Designing a minibinder against a bacterial GNAT family N-acetyltransferase

The binder covers a broad surface of its target, a bacterial GNAT family N-acetyltransferase: several beta strands rich in aromatic side chains, together with the helices and loops beside them. The binder has 72 residues. All structures and binding changes here are computed predictions, not measurements.

Target sequence: MVSNNGFQAGIWYRGDLAGIIGLHSMDSTNKSTSIGYWLGEGHQGKGIMTKVTKALVEYIFTELNLNRVEIRCAENNYKSRAIPERLGFTKEGTLRETEWLYDHYVNHIVYGMVASQWKGHKR

Starting binder: MSKKRLSIELPDGILIQQPDLKDKESRKLIKKRYKKAGKEIKKLKESYYLPPPPIFDENGNVIGYKNPKTDN

Co-folded model of the target and the binder:
Amino acid sequence: MVSNNGFQAGIWYRGDLAGIIGLHSMDSTNKSTSIGYWLGEGHQGKGIMTKVTKALVEYIFTELNLNRVEIRCAENNYKSRAIPERLGFTKEGTLRETEWLYDHYVNHIVYGMVASQWKGHKR
Amino acid sequence: MSKKRLSIELPDGILIQQPDLKDKESRKLIKKRYKKAGKEIKKLKESYYLPPPPIFDENGNVIGYKNPKTDN
Repeated sequence: MVSNNGFQAGIWYRGDLAGIIGLHSMDSTNKSTSIGYWLGEGHQGKGIMTKVTKALVEYIFTELNLNRVEIRCAENNYKSRAIPERLGFTKEGTLRETEWLYDHYVNHIVYGMVASQWKGHKR
Repeated sequence: MSKKRLSIELPDGILIQQPDLKDKESRKLIKKRYKKAGKEIKKLKESYYLPPPPIFDENGNVIGYKNPKTDN
């Protein structure tokens, strides 16, 4: 069975809806997925997104049994980029001018993690 | 038998919770969440690559996903 559907989840902090995290899609044939997230300005700087993203990556590899997790970040969104970097993702490349944002093009940095890397790191 | 929605509790009052898309209040909350994110993205002129919000029929079934638009 092949599924391409993602899902969206809320990030709650002490009862407050702090943000969004989810999967853009799941490729069950190739066992790959992509994470997207946003954390509201009032909840930033508390380590919340790193903890939440780590937990979802763990879930993806252990419960969904996928092989690869991708995170794409806008090149100049350094807060967003810090998350995969802290978690040890590999910077795999730049998708040039992949997003039009109001009046300019935005590049995306592609970060990847594979199951063997994630599980080997936790040995 | 209903499918179990993702729910992960973390220390310090942090919860990751997939909403029940069959529940009207949960669908409303999803819409509000994306609207708030869009306002912040526009204010900061900063891009986030979010999964697209679901589109619902009158019975709460997901019938598609909205392609990201730059404004409304």

In the starting model, the binder's second strand pairs with the target backbone at Gly10 and Trp12. Its helix lies across target Leu17, Ile20 and Trp38, and the following loop reaches target His24, Arg72 and Asn77.

Round 1 changes Ile30 to Tyr in the binder's helix. The binder bearing this mutation is predicted to engage the target less tightly than the starting design does. Ile30 has no stable contact, and the tyrosine only grazes target Trp12 and Leu17. Contacts shift elsewhere: some form, but binder Arg33, Lys36 and Tyr48 each lose one. The larger ring may disturb the helix's seating while adding little itself. Ile30 stays.

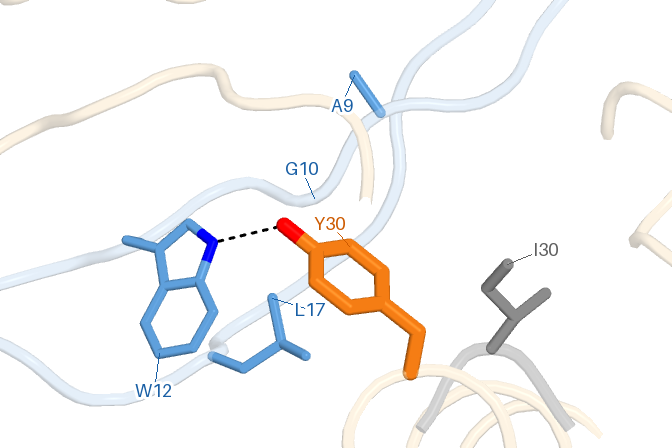
Binder Ile30 to Tyr, with the old side chain in gray, the new one in orange, and target Ala9, Gly10, Trp12 and Leu17 in blue. Throughout, dashed lines are the polar contacts of just the one model drawn; the text follows the consensus of the predictions, so the two can differ.

Round 2 changes Lys69 to Val in the binder's tail. For this variant, the modelled interface binds about as well as before. The lysine has no lasting partner, whereas valine rests against target Leu101. This small hydrophobic contact seems to add little, and the mutation is not kept.

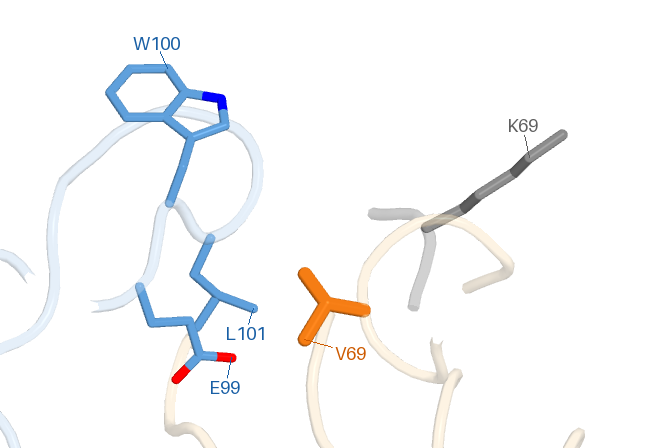
Binder Lys69 to Val, with target Glu99, Trp100 and Leu101.

Round 3 combines Ile16 to Asp in the second strand with Pro51 to Gln in the loop after the helix. Predicted affinity sinks far below that of the starting design. Ile16 normally meets target Val52, while Pro51 nestles against target Gln8, Gly22, His24 and Gly36. The variant cannot be placed reliably on the target, so its contacts are unknown. A charge at a hydrophobic site and the loss of a compact, rigid ring could each be costly, but their effects cannot be separated. Both mutations are dropped.

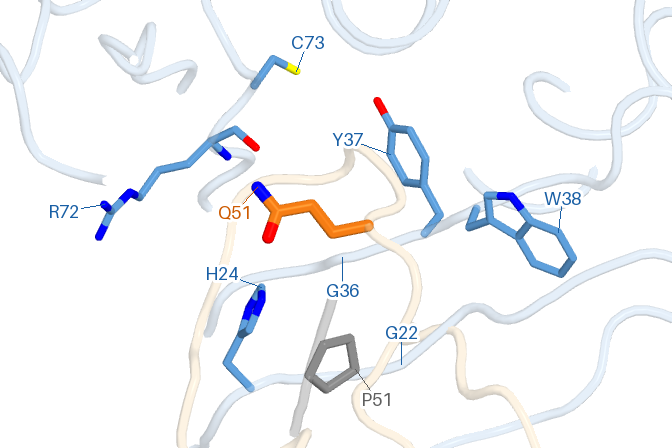
Binder Pro51 to Gln, with the variant laid onto the earlier pose near target Gly22, His24 and Gly36.

Round 4 changes Gln17 to Asp in the second strand. Predicted recognition of the target is intact. Either residue makes a backbone hydrogen bond with target Gly10, which probably explains why the side chain swap matters so little. Gln17 stays.

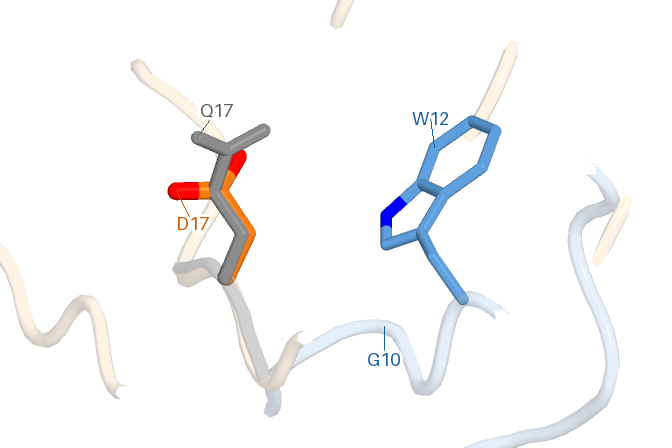
Binder Gln17 to Asp, with target Gly10 and Trp12.

Round 5 pairs Ala37 to Val in the helix with Glu46 to Asp in the following loop. The modelled interface binds far worse. Valine keeps alanine's contact with target Trp38 and adds Leu17. Glu46 only brushes target Asn76, Asn77 and Leu101, and aspartate still brushes the latter two. These contacts do not explain the drop. Branched valine may suit a closely fitted helix poorly, but the shorter acid could also be responsible. Neither is kept.

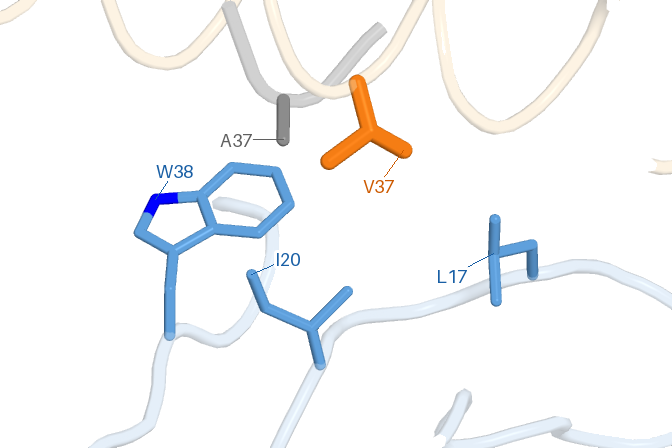
Binder Ala37 to Val, with the old binder laid onto the new pose near target Leu17, Ile20 and Trp38.

Round 6 changes Leu15 to Lys in the second strand. This binder is expected to engage the target about as tightly as the best design so far. Both residues hydrogen bond to target Trp12 backbone to backbone and also lie against it, so lysine's long carbon chain apparently stands in for leucine. The starting design remains the base.

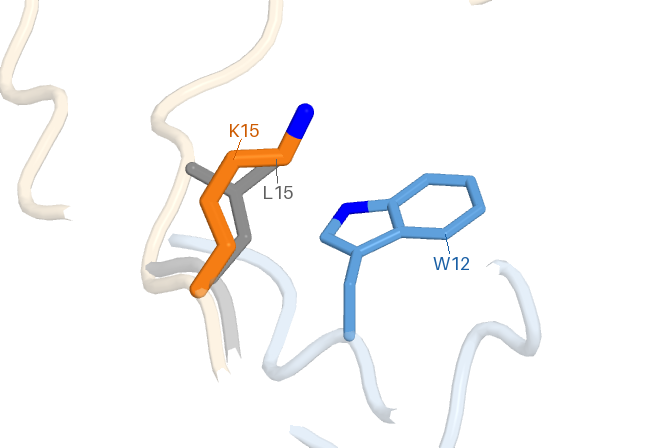
Binder Leu15 to Lys, with target Trp12.

Round 7 changes Leu44 to Asn near the end of the helix. Predicted affinity rises above that of the best design so far. Leucine makes no consistent contact, but asparagine hydrogen bonds to target Glu41, suggesting that a polar group better suits this acidic neighbour. Binder Ile41 also gains contact with target Trp38, binder Ser47 meets target Leu101, and binder Glu46 forms a salt bridge with target Lys79. Binder Tyr49 loses its hydrogen bond to target Arg72 and its contact with His108. Asn44 is carried forward.

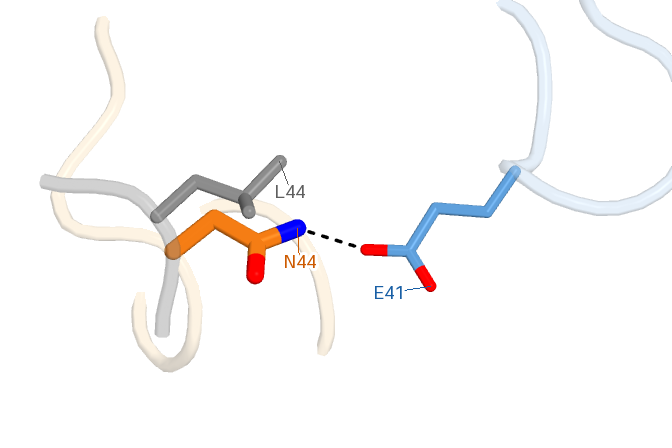
Binder Leu44 to Asn, with target Glu41.

Round 8 tries Lys69 to Val on this new background. Computed recognition is essentially unchanged. Here the lysine forms a salt bridge with target Glu99 and a hydrogen bond to the backbone of target Trp100, and valine loses both. Such bonds from a tail may be worth little because water competes for them. Lys69 stays.

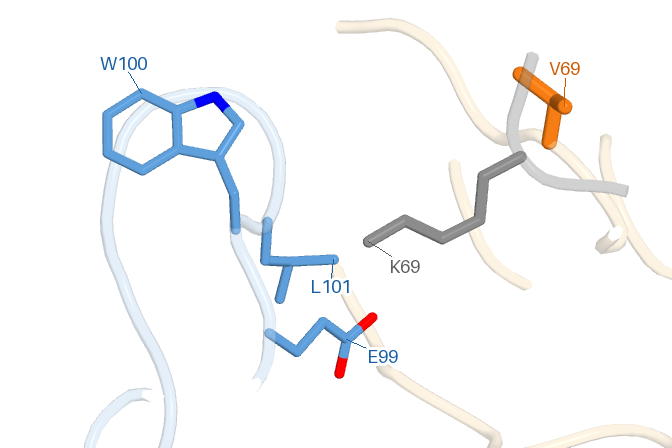
Binder Lys69 to Val, beside target Glu99, Trp100 and Leu101.

Round 9 combines Tyr48 to Asp, in the loop after the helix, with Lys69 to Val. This binder is predicted to engage less tightly than the best design so far. Tyr48 lies against target Trp38 and Asn77, whereas aspartate keeps only Trp38, and the salt bridge to target Lys79 disappears. Val69 again has no regular partner. Since it is neutral alone, Asp48 is the likelier cause. Neither is kept.

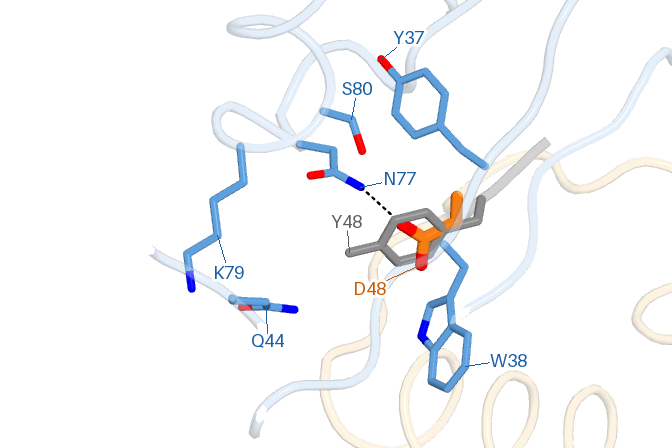
Binder Tyr48 to Asp, with target Trp38, Asn77, Lys79 and Ser80.

Round 10 places Ile30 to Tyr in the Asn44 design. The modelled interface binds worse. Unlike isoleucine, tyrosine now sits against target Gly10, Trp12 and Leu17 and hydrogen bonds to Trp12. However, binder Ile8, Lys36 and Leu50 lose their contacts with target Ala55, Trp38 and Ile20, respectively. The local gain seems to come at the expense of the wider fit, and Ile30 stays.

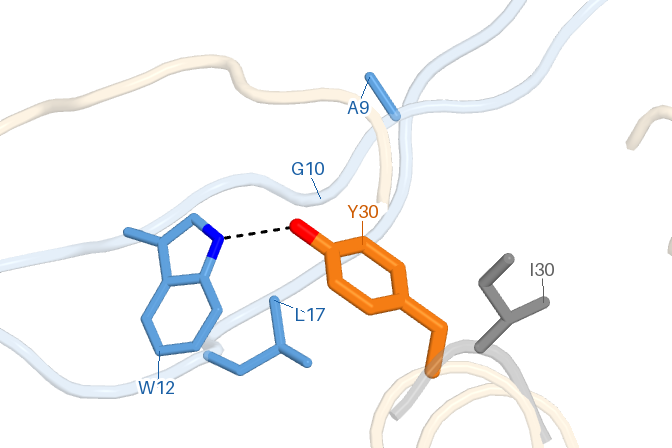
Binder Ile30 to Tyr, with target Gly10, Trp12 and Leu17.

Round 11 joins Ile30 to Tyr with Tyr48 to Asp. Predicted recognition is poorer. Tyr30 merely skims target Ala9 and Gly10, Asp48 lacks the contact with target Asn77, and the salt bridge to target Lys79 is again lost. Both mutations are set aside.

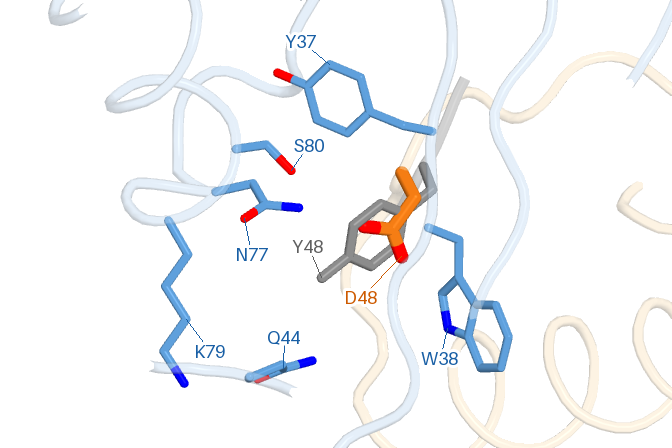
Binder Tyr48 to Asp, near target Tyr37, Trp38, Asn77 and Lys79.

Round 12 changes Asp12 to Glu, between the binder's first two strands, and Tyr49 to Leu, in the loop after the helix. Expected affinity rises above that of the best design so far. Glu12 keeps the salt bridge with target Lys51 but loses a backbone hydrogen bond to target Arg14. Leu49 retains the backbone hydrogen bond to target His24 and the contact with Arg72, while trading packing against His24 for His108. Nearby, binder Pro51 and Pro52 gain contacts as Leu50 loses some. The smaller leucine may let the loop settle better, but neither mutation can be credited alone. Both are carried forward.

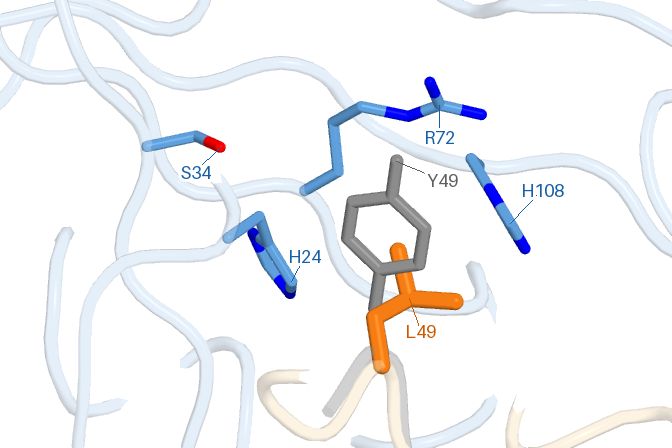
Binder Tyr49 to Leu, with target His24, Ser34, Arg72 and His108.

Round 13 tests Tyr48 to Asp by itself. This binder is predicted to engage far less tightly than the best design so far. Aspartate still touches target Trp38 and even hydrogen bonds to target Asn77 and Ser80. Yet the ring's packing against Asn77 is gone, binder Ile41 leaves target Trp38, and binder Glu46 loses target Lys79. The new bonds apparently cannot replace a broad aromatic surface that also supports its neighbours. Tyr48 stays.

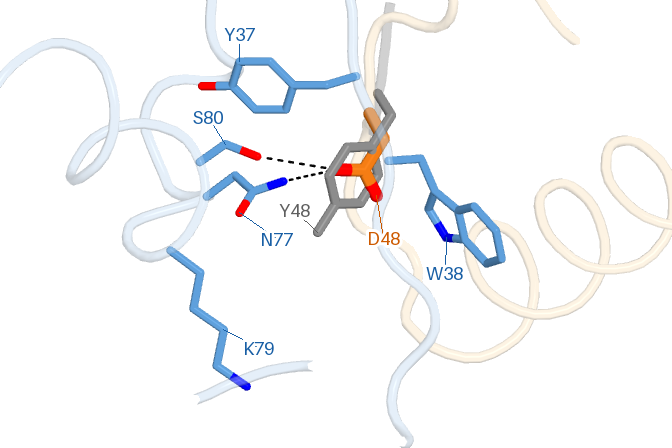
Binder Tyr48 to Asp, beside target Trp38, Asn77 and Ser80.

Round 14 combines Tyr48 to Asp with Leu49 to Tyr. The modelled interface binds far worse. The restored Tyr49 regains packing against target His24 and a hydrogen bond to target Arg72, but Asp48 contacts only target Trp38, and binder Ile41 and Glu46 again lose their partners. A tyrosine next door does not appear to replace the one at position 48. Neither mutation is kept.

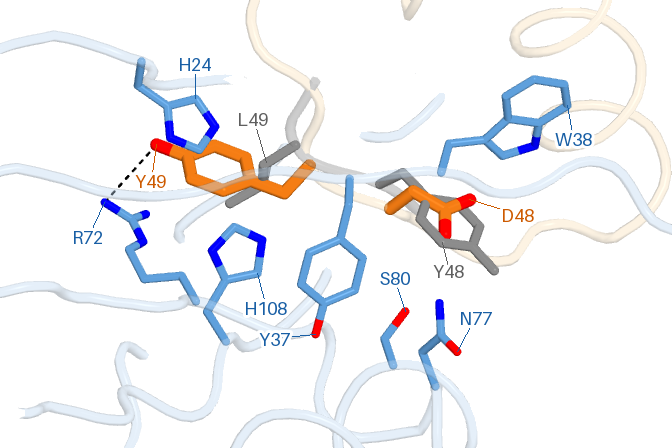
Binder Tyr48 to Asp and Leu49 to Tyr, with target His24, Trp38, Arg72, Asn77 and His108.

Round 15 changes Glu40 to Lys in the helix. Predicted affinity falls below that of the best design so far. Binder Glu40 lies close to target Glu41, so reversing its charge looks attractive. However, the glutamate also fits against target Trp38, Gly40 and Glu41 and hydrogen bonds to the Glu41 backbone. Lysine keeps only Trp38, and binder Lys43 loses its salt bridge with target Glu41. Those interactions probably outweigh the repulsion, and Glu40 stays.

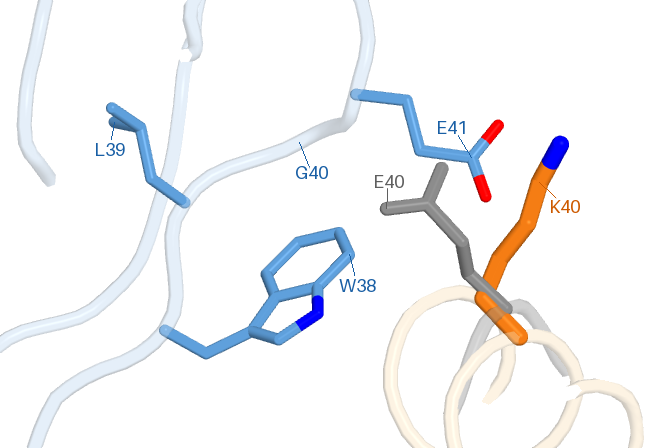
Binder Glu40 to Lys, with target Trp38, Leu39, Gly40 and Glu41.

Round 16 pairs Leu15 to Ile in the second strand with Ala37 to Gly in the helix. Computed recognition is far poorer. Isoleucine preserves the backbone bond to target Trp12 but loses the packing, and glycine scarcely reaches target Trp38, against which alanine rests. Glycine also tends to destabilize helices. Either mutation could account for the drop, and neither is kept.

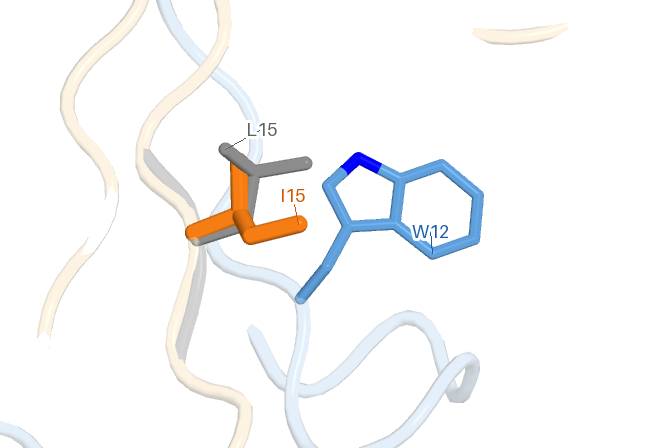
Binder Leu15 to Ile, with target Trp12.

The best design overall comes from round 12 and carries Asp12 to Glu, Leu44 to Asn and Tyr49 to Leu. It is predicted to bind far better than the starting design, and its interface is modelled with confidence.

Final binder: MSKKRLSIELPEGILIQQPDLKDKESRKLIKKRYKKAGKEIKKNKESYLLPPPPIFDENGNVIGYKNPKTDN

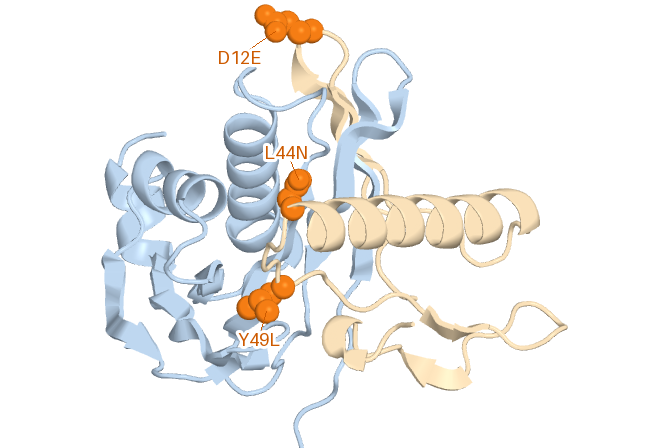
The final complex, with the target in pale blue, the binder in pale orange and the side chains that differ from the start as orange spheres.

Against this target, the predictions favor a binder strand paired with target Gly10, Trp12 and Arg14, supported by hydrophobic side chains at binder positions 10, 14 and 16 and an acid at 12 facing target Lys51. Binder position 15 accepts leucine or lysine against target Trp12, while 17 and 69 tolerate the replacements tried.

Around target Trp38, they favor binder Ala37, Glu40 and especially the aromatic Tyr48, with asparagine at 44 to hydrogen bond to target Glu41. Further along the binder, they favor Leu49, tested as a gain only together with Glu12, and the compact Pro51. They argue against tyrosine at 30, lysine at 40 and aspartate at 48. Asp16, Gln51, Val37, Asp46, Ile15 and Gly37 also call for caution, though each is seen only in a pair. Overall, the predictions favor new polar contacts that leave the packing around target Trp38 in place.